# Mutating a nanobody against an acyl-CoA dehydrogenase

The target, from a Burkholderiales acyl-CoA dehydrogenase: MLLEVLTPIAKSWPSEWCLEANSLAIQVHGGYGYTRDFPVEQYWRDNRLNMIHEGTHGIQGLDLLGRKVVMDGGAGLKLLATTIHHTIARAGQAAGLAEHGAALAAALQRLGAATQAAWSTGEPEDALANATPYLQAFGHVVLAWTWLEVALAAQAAAGQPAAFVQGKLQACRYFFAFELPKIDAWLGVVASRSAVCRDMQEDWF

The starting nanobody: QVQLQESGGGLVQAGGSLRLSCAASGSVESDDAMGWYRQAPGKQREFVAISDDRRIDYAGSVKGRFTISRDNAKNTVYLQMNSLEPEDTAVYYCNVAKLFNEYWGQGTQVTVSA

Predicted structure:
């Protein structure tokens, strides 16, 4: 069940996020990134091709919003949300992570409100009009959750170099500060049920 | 759309025990997360315990002394608090995390005297 909800995100978002993360790693490490991370460079090229060959983000967004979220009465989405809430609770006990937990809870609430707004007319055409920004926002919420789990694990890790731990914590802060806020614009479009793309006519070009 | 009512708070001597209850009204399912938080005077609210039908998590400071449990037929979550210490003195809040939303009770006072 949880896998079914995450599959559209896994096909789309890991490729895009891996490219961004690898770019940041290369910028930080300079030549070290190139010499030690040959599999990373190969993975970056493979991810680009996967995005081209696996179809469009639009198709993955339609699958997520139109099927996976509503499948089995929303059971998969419920399991994901419950799992995220356990992470948020644990973050409230961890030094410096409680604010990230609060931000993730707020992001989850906004995602839920946009999902309900998208389906408010009961018409699939209205609900699915903006599936691509929905996939982007949903994926960012899942990635924020993943970064919070990484941060919790890094703080609990014994025997890891201090620089490795600090790197993970800083990447978590970066995602919450720079990437997670992007969902507001995407979810605004989703909640509006904008018909701009759906109503476009071929002969207007 | 979920209302929560805590009970079972009170005054207890150090080393004693209390059992808190939280009855939920409205739609709460066994796979919704229910939990307990507490807030001591002058401090931020802190996590105590959270449970759903698959897993339980505890705060490190209460692990081994406190036990969370649920009666799904009654939509009720419990917190059994043993070996209480003065530092456990706080208002204890019930929480339900349902899909994208959280719901909170009004709290029950627990006071542990030395």
């Amino acid at each position: 069940m949880l896998l079914e909800v995450l599959t559209p995100i896994a096909k789309s978002w890991p490729s895009e996020w891996c490219l961004e993360a690898n770019s940041l790693a290369i910028q930080v490490h300079g030549g070290y990134g190139y010499t030690r991370d040959f599999p990373v460079e190969q993975y970056w090229r493979d991810n680009r091709l996967n995005m081209i060959h696996e179809g469009t983000h639009g198709i993955q967004g339609l699958d997520l919003l139109g099927r996976k979220v509503v499948m089995d009465g929303g059971a998969g989405l419920k399991l994901l949300a419950t799992t995220i809430h356990h992470t948020i609770a644990r973050a409230g006990q961890a030094a410096g992570l409680a604010e990230h937990g609060a931000a993730l809870a707020a992001a989850l609430q906004r995602l839920g409100a946009a999902t309900q707004a998208a389906w408010s007319t009961g018409e699939p055409e209205d609900a699915l009009a903006n599936a691509t920004p929905y996939l982007q926002a949903f994926g960012h919420v899942v990635l924020a959750w993943t970064w919070l789990e990484v941060a919790l694990a890094a703080q609990a890790a014994a025997g890891q170099p201090a620089a490795f731990v600090q790197g993970k914590l800083q990447a978590c802060r970066y995602f919450f500060a720079f990437e997670l806020p992007k969902i507001d614009a995407w979810l605004g479009v989703v909640a509006s049920r904008s018909a701009v793309c759906r109503d476009m006519q071929e002969d207007w070009f | 759309q979920v209302q929560l009512q805590e009970s079972g708070g009170g005054l207890v001597q150090a080393g004693g025990s209390l059992r808190l209850s939280c009855a939920a009204s409205g739609s709460v399912e066994s796979d919704d997360a229910m939990g307990w938080y507490r807030q001591a005077p002058g401090k931020q609210r802190e996590f105590v315990a959270i449970s759903d039908d698959r897993r339980i998590d505890y705060a490190g400071s209460v692990k081994g002394r406190f036990t969370i449990s649920r009666d799904n037929a009654k939509n009720t979550v419990y917190l059994q608090m043993n070996s209480l210490e003065p530092e456990d003195t706080a208002v204890y809040y019930c929480n339900v995390a349902k899909l994208f939303n959280e719901y909170w009770g009004q709290g029950t006072q627990v006071t542990v005297s030395a």

The site is mostly helical. The binder's CDR1 forms salt bridges with the target's Lys78, CDR2 lies against His86 and Arg90, and CDR3 reaches His85, Leu77 and Leu108. Numbering is sequential along each chain, not by an antibody scheme. All structures and outcomes here come from computation, not from an assay.

## Step 1: Phe100 to Met

The binder's Phe100, in CDR3, rests on the target's Leu77, Leu108 and Gly112. What happens when a flexible chain replaces the ring?

Predicted binding is stronger, making this the running best. Met100 keeps those contacts, adds the target's Leu111 and forms a backbone hydrogen bond with Gln109. Its flexibility probably helps it settle among the leucines.

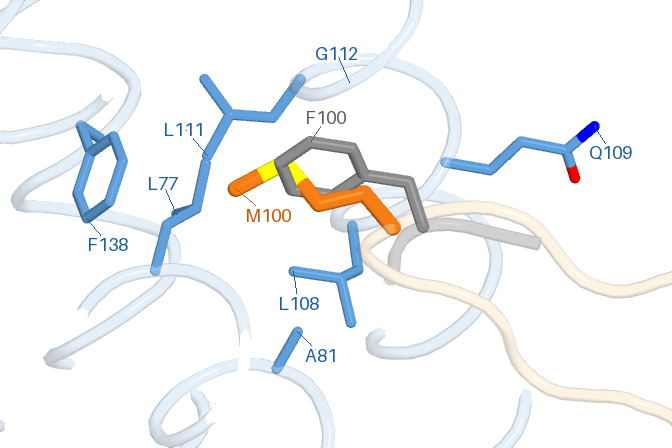
Phe100 to Met near the target's Leu77, Leu108 and Leu111, with the old side chain gray, the new one orange and target residues blue. Each close-up shows one of several predicted models, with close polar atoms joined by dashes; only those that persist from model to model count as bonds in the text.

## Step 2: Arg55 to Glu, Ala97 to Gly, Met100 to Phe

The binder's Arg55 hydrogen-bonds to the target's His86, near the like-charged Arg90. Ala97 touches His85, and Met100 sits among the leucines. How does a charge reversal fare alongside two CDR3 mutations?

The predicted loss is large, and no reliable pose emerges. The starting design docked with Phe100, so suspicion falls mainly on the other two mutations.

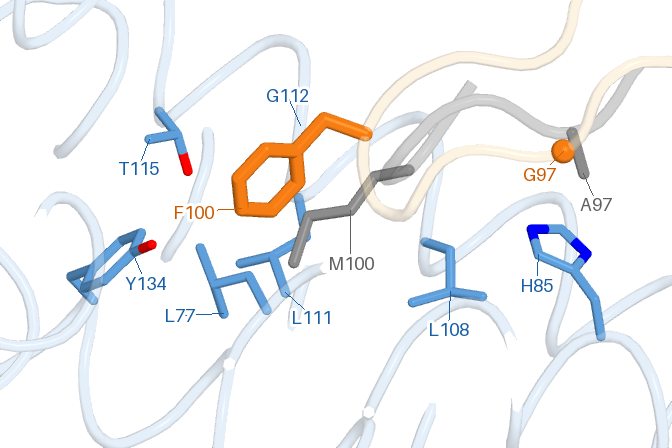
Met100 to Phe and Ala97 to Gly, with the target's Leu77, His85 and Leu108.

## Step 3: Asp31 to Gly, Asp32 to Glu, Leu99 to Pro

Both binder aspartates pair with the target's Lys78. Leu99 lies against Leu77 and Lys78, its backbone hydrogen-bonded to His85. Can both loops change at once?

Predicted binding is sharply reduced, with no dependable placement. Glycine removes a charge and proline constrains the backbone, but the individual effects cannot be separated.

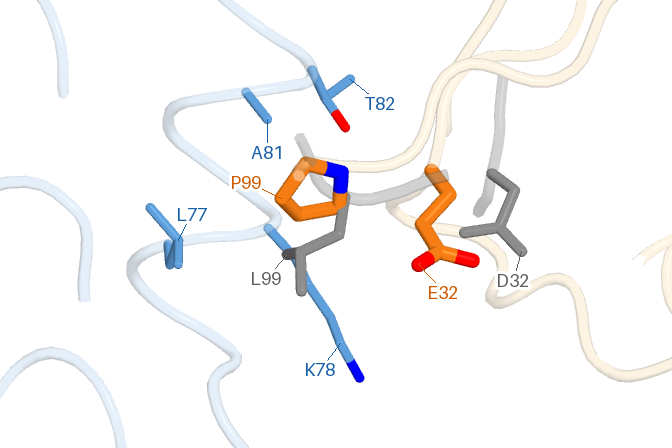
Leu99 to Pro and Asp32 to Glu, near the target's Leu77 and Lys78.

## Step 4: Asp52 to Arg, Tyr58 to Glu

The binder's Asp52 touches the target's Thr82 and hydrogen-bonds to His86, while Tyr58 bonds through its backbone to Gln93. What does rearranging CDR2's charges do?

The modelled interaction gets much weaker, and the pose becomes uncertain. Arginine may be too long for position 52, though Glu58 could also contribute.

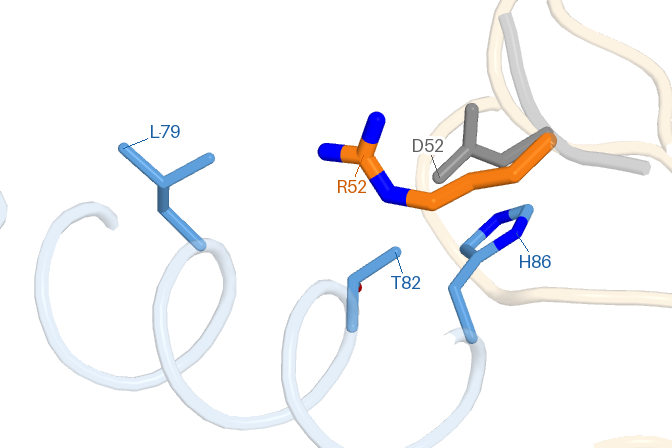
Asp52 to Arg, laid onto the earlier pose, with the target's Leu79, Thr82 and His86.

## Step 5: Asp52 to Tyr, Arg55 to Asn

The binder's Asp52 and Arg55 both hydrogen-bond to the target's His86. Do neutral polar replacements suit it?

Predicted binding is far weaker, with no convincing complex. Tyrosine may crowd the histidine, or asparagine may fall short of it.

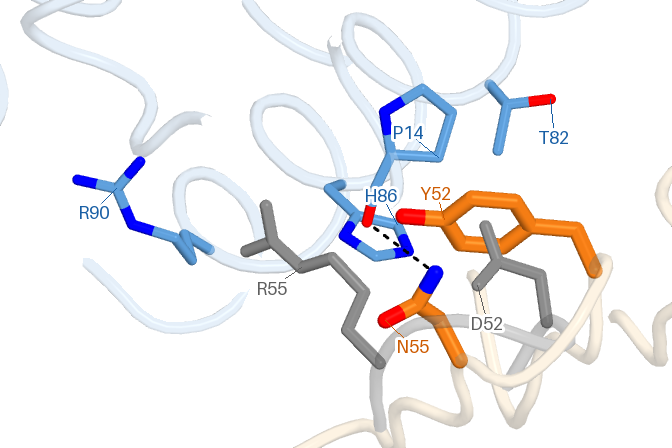
Asp52 to Tyr and Arg55 to Asn, with the target's Thr82, His86 and Arg90.

## Step 6: Asp57 to Val, Met100 to Ser

The binder's Asp57 hydrogen-bonds to the target's His86 and lies against Arg90, while Met100 contacts the leucines. What if the polar position turns nonpolar, and the nonpolar one polar?

The result is a large predicted loss without a trustworthy pose. Valine's side chain cannot hydrogen-bond and serine offers little hydrophobic surface, so either could be responsible.

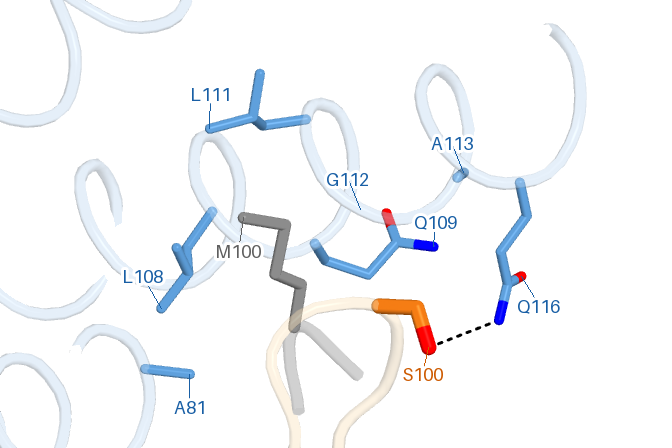
Met100 to Ser, near the target's Leu108, Leu111 and Gly112.

## Step 7: Asp57 to Val, Asn101 to Asp

The binder's Asp57 meets the target's His86 and Arg90, whereas Asn101 only grazes His85, Gln109 and Gln116. How does Val57 fare with Met100 in place?

Predicted binding is greatly reduced, and docking is again unreliable. Val57, shared with the previous step, is the likelier cause, though it is not isolated.

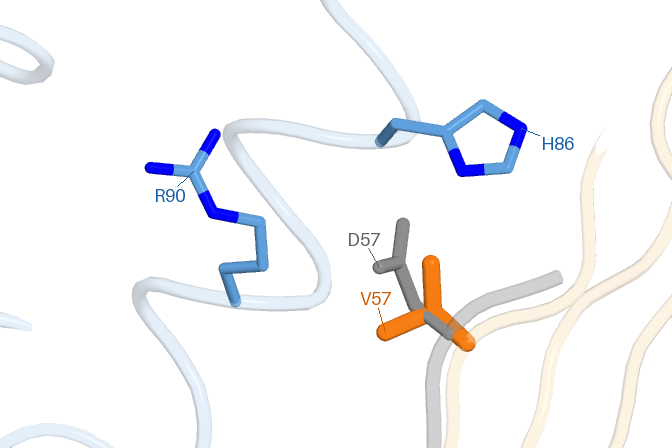
Asp57 to Val, laid onto the earlier pose, with the target's His86 and Arg90.

## Step 8: Tyr58 to Trp

The binder's Tyr58 reaches the target's Gln93 through its backbone. Does a larger ring matter here?

The modelled interaction gets stronger, and Trp58 joins Met100 in the running best. It makes no consistent contact with the target, so the contacts leave this gain unexplained.

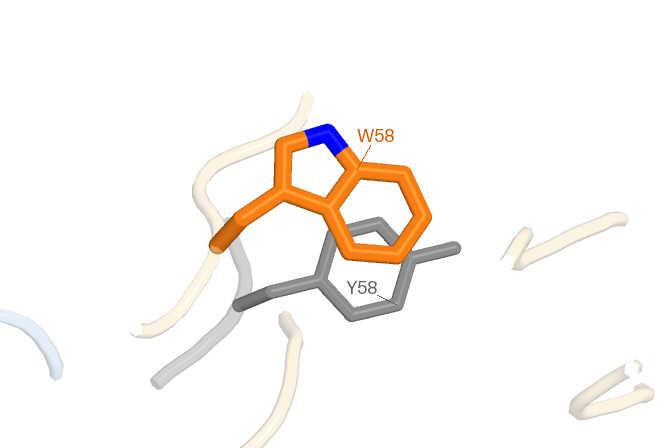
Tyr58 to Trp, with no target residue close enough to draw.

## Step 9: Leu99 to Met, Glu102 to Gln

The binder's Leu99 touches the target's Leu77 and Lys78 and bonds through its backbone to His85, which Glu102 also touches. What do two conservative mutations bring?

They bring a predicted gain, and both are carried forward. Their contacts stay the same, while the binder's Phe47 picks up the target's Gly92. A more pliable chain or a neutral neighbor for His85 might help, but neither is tested alone.

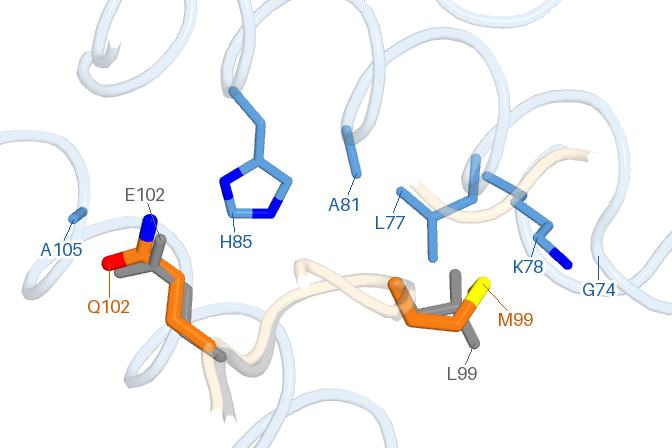
Leu99 to Met and Glu102 to Gln, with the target's Leu77, Lys78 and His85.

## Step 10: Ile50 to Val, Arg55 to Tyr

The binder's Ile50 covers the target's His86 and Ala89, and Arg55 leans on His86 near Arg90. What follows from shortening one and making the other neutral?

Predicted binding is much weaker. Tyr55 still meets His86, but Val50 only brushes Ala89, and the binder loses packing against the target's Lys78, Leu79 and Thr82. Together the mutations seem to loosen the fit along this helix.

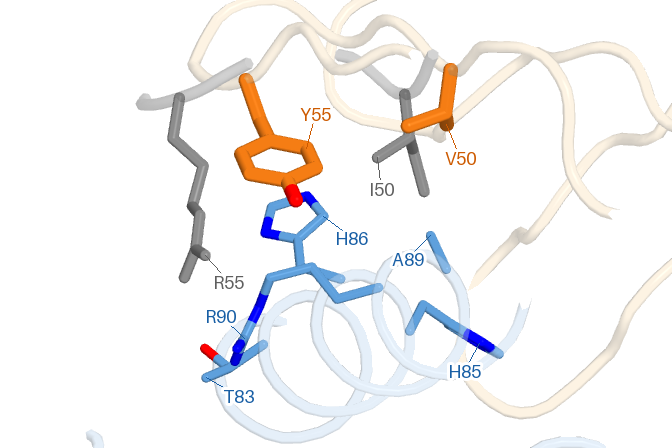
Arg55 to Tyr and Ile50 to Val, with the target's His86, Ala89 and Arg90.

## Step 11: Trp58 to Tyr, Met99 to Leu, Met100 to Phe

The binder's Trp58 hardly reaches the target's Gln93, Met99 lies on Leu77 and Lys78, and Met100 sits among the leucines. How do the starting residues compare, with Gln102 retained?

Predicted binding is reduced, so the running best stands. Leu99 keeps the same contacts, but Phe100 loses the target's Leu111 and the bond to Gln109. This agrees with step 1, though position 100 need not explain the whole loss.

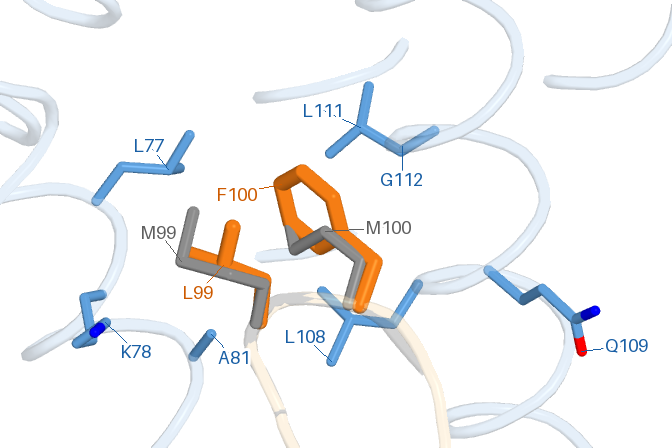
Met100 to Phe and Met99 to Leu, with the target's Leu77, Lys78 and Leu111.

## Step 12: Asp31 to Phe, Asp52 to Ser, Arg54 to Trp

The binder's Asp31 forms a salt bridge with the target's Lys78, Asp52 contacts Thr82 and His86, and Arg54 touches Leu79. What happens when all three lose their charge?

Predicted binding is improved, and all three enter the running best. Trp54 spreads over the target's Leu79, Thr82 and Thr83, while Ser52 keeps the hydrogen bond to His86. Phe31 has no lasting contact, but Asp32 still pairs with Lys78. The binder's Gln102 gains a hydrogen bond to His85, and Met100 loses its bond to Gln109. The broad tryptophan ring plausibly helps, though the credit belongs to the set.

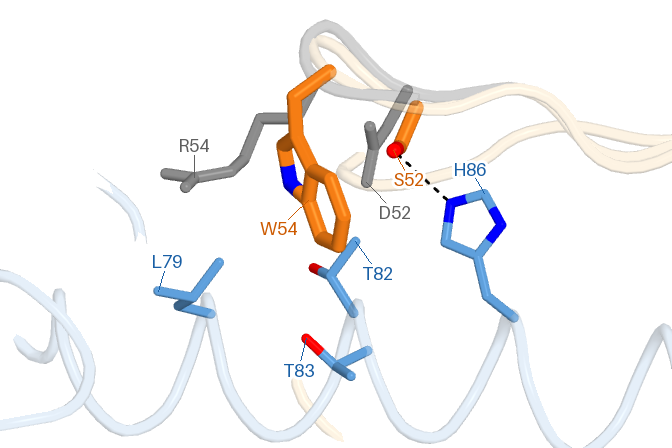
Arg54 to Trp and Asp52 to Ser, with the target's Leu79, Thr82, Thr83 and His86.

## Step 13: Met100 to Ile

The binder's Met100 touches the target's Leu77, Leu108, Leu111 and Gly112. Is another nonpolar residue of similar size equivalent?

The modelled interaction gets far weaker. Ile100 touches the same residues and CDR3 even adds contacts, but the binder's Phe47 loses the target's Arg90, Gly92 and Gln93. Branching near the backbone may shift how the whole nanobody sits.

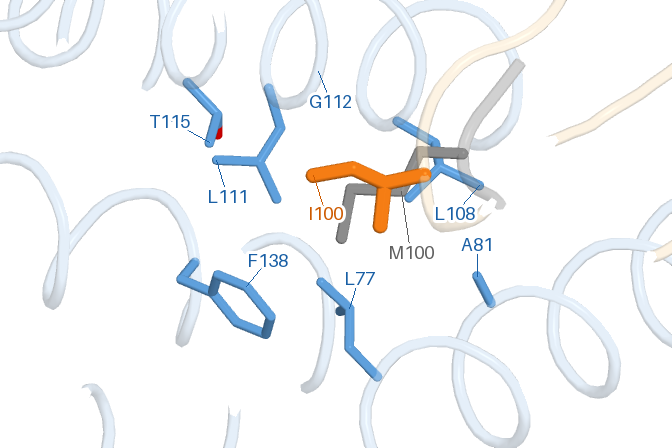
Met100 to Ile, among the target's Leu77, Leu108 and Leu111.

## Step 14: Asp57 to Tyr

The binder's Asp57 hydrogen-bonds to the target's His86 beside Arg90. Can tyrosine take that role?

This mutation alone causes a large predicted loss and leaves the pose unresolved. Together with the valine variants, it suggests that this positive patch favors a small acidic partner.

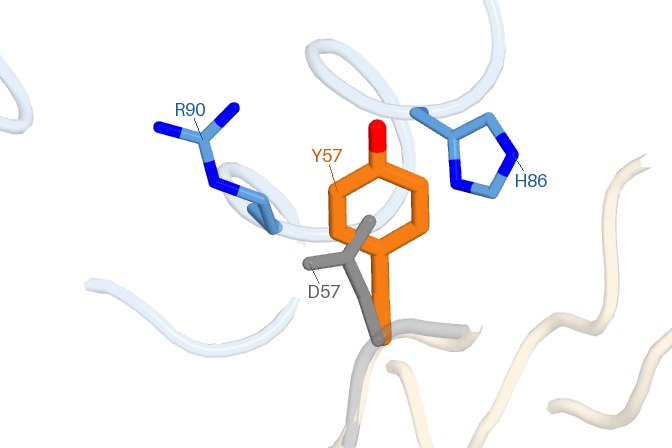
Asp57 to Tyr, laid onto the earlier pose, with the target's His86 and Arg90.

## Step 15: Arg55 to Trp

The binder's Arg55 rests on the target's His86, close to the positive Arg90. What does a large neutral ring do here?

Predicted binding is much weaker, and no pose is credible. Every variant replacing Arg55 has fared poorly, though only this one isolates it. Arginine's long, flexible reach along His86 may outweigh any repulsion.

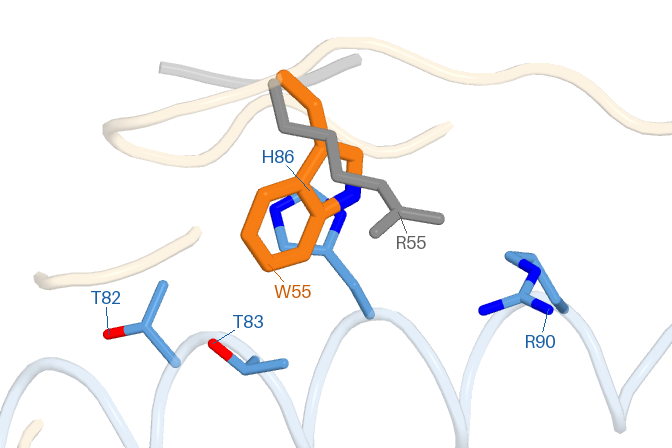
Arg55 to Trp, laid onto the earlier pose, with the target's Thr82, His86 and Arg90.

## What this target wants

The best design overall comes from step 12: QVQLQESGGGLVQAGGSLRLSCAASGSVESFDAMGWYRQAPGKQREFVAISSDWRIDWAGSVKGRFTISRDNAKNTVYLQMNSLEPEDTAVYYCNVAKMMNQYWGQGTQVTVSA

It carries Phe31, Ser52, Trp54, Trp58, Met99, Met100 and Gln102. Its predicted binding is far stronger than the starting design's, and its interface is confidently modelled.

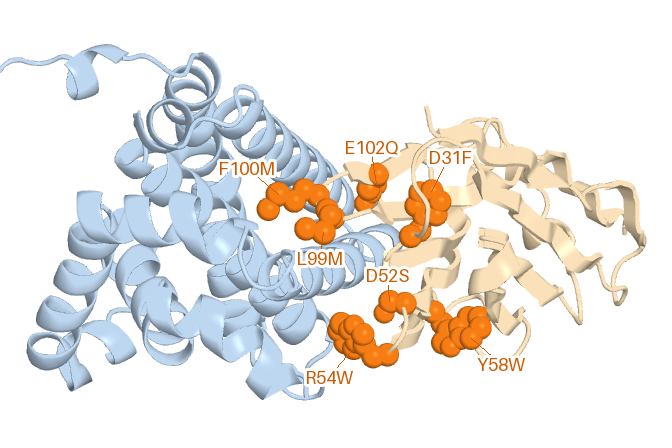
The final complex, with the target pale blue, the binder pale orange and side chains that differ from the start as orange spheres.

The predictions favor a flexible, unbranched methionine at binder position 100, against the target's Leu77, Leu108 and Leu111. Around the target's His86 and Arg90, they favor keeping the binder's acidic Asp57 and long Arg55, with Ile50 alongside and a small hydrogen-bonding residue at 52.

The favored design also lays Trp54 over the target's Leu79, Thr82 and Thr83, pairs Asp32 with Lys78, meets His85 with Gln102 and the Met99 backbone, and rests Phe47 on Ala89 through Gln93. Evidence for each of these is less direct, and Trp58 helps for no evident reason.

The predictions argue against isoleucine or phenylalanine at binder position 100, aromatic rings at 55 or 57 and, more tentatively, valine at 57 or bulky residues at 52.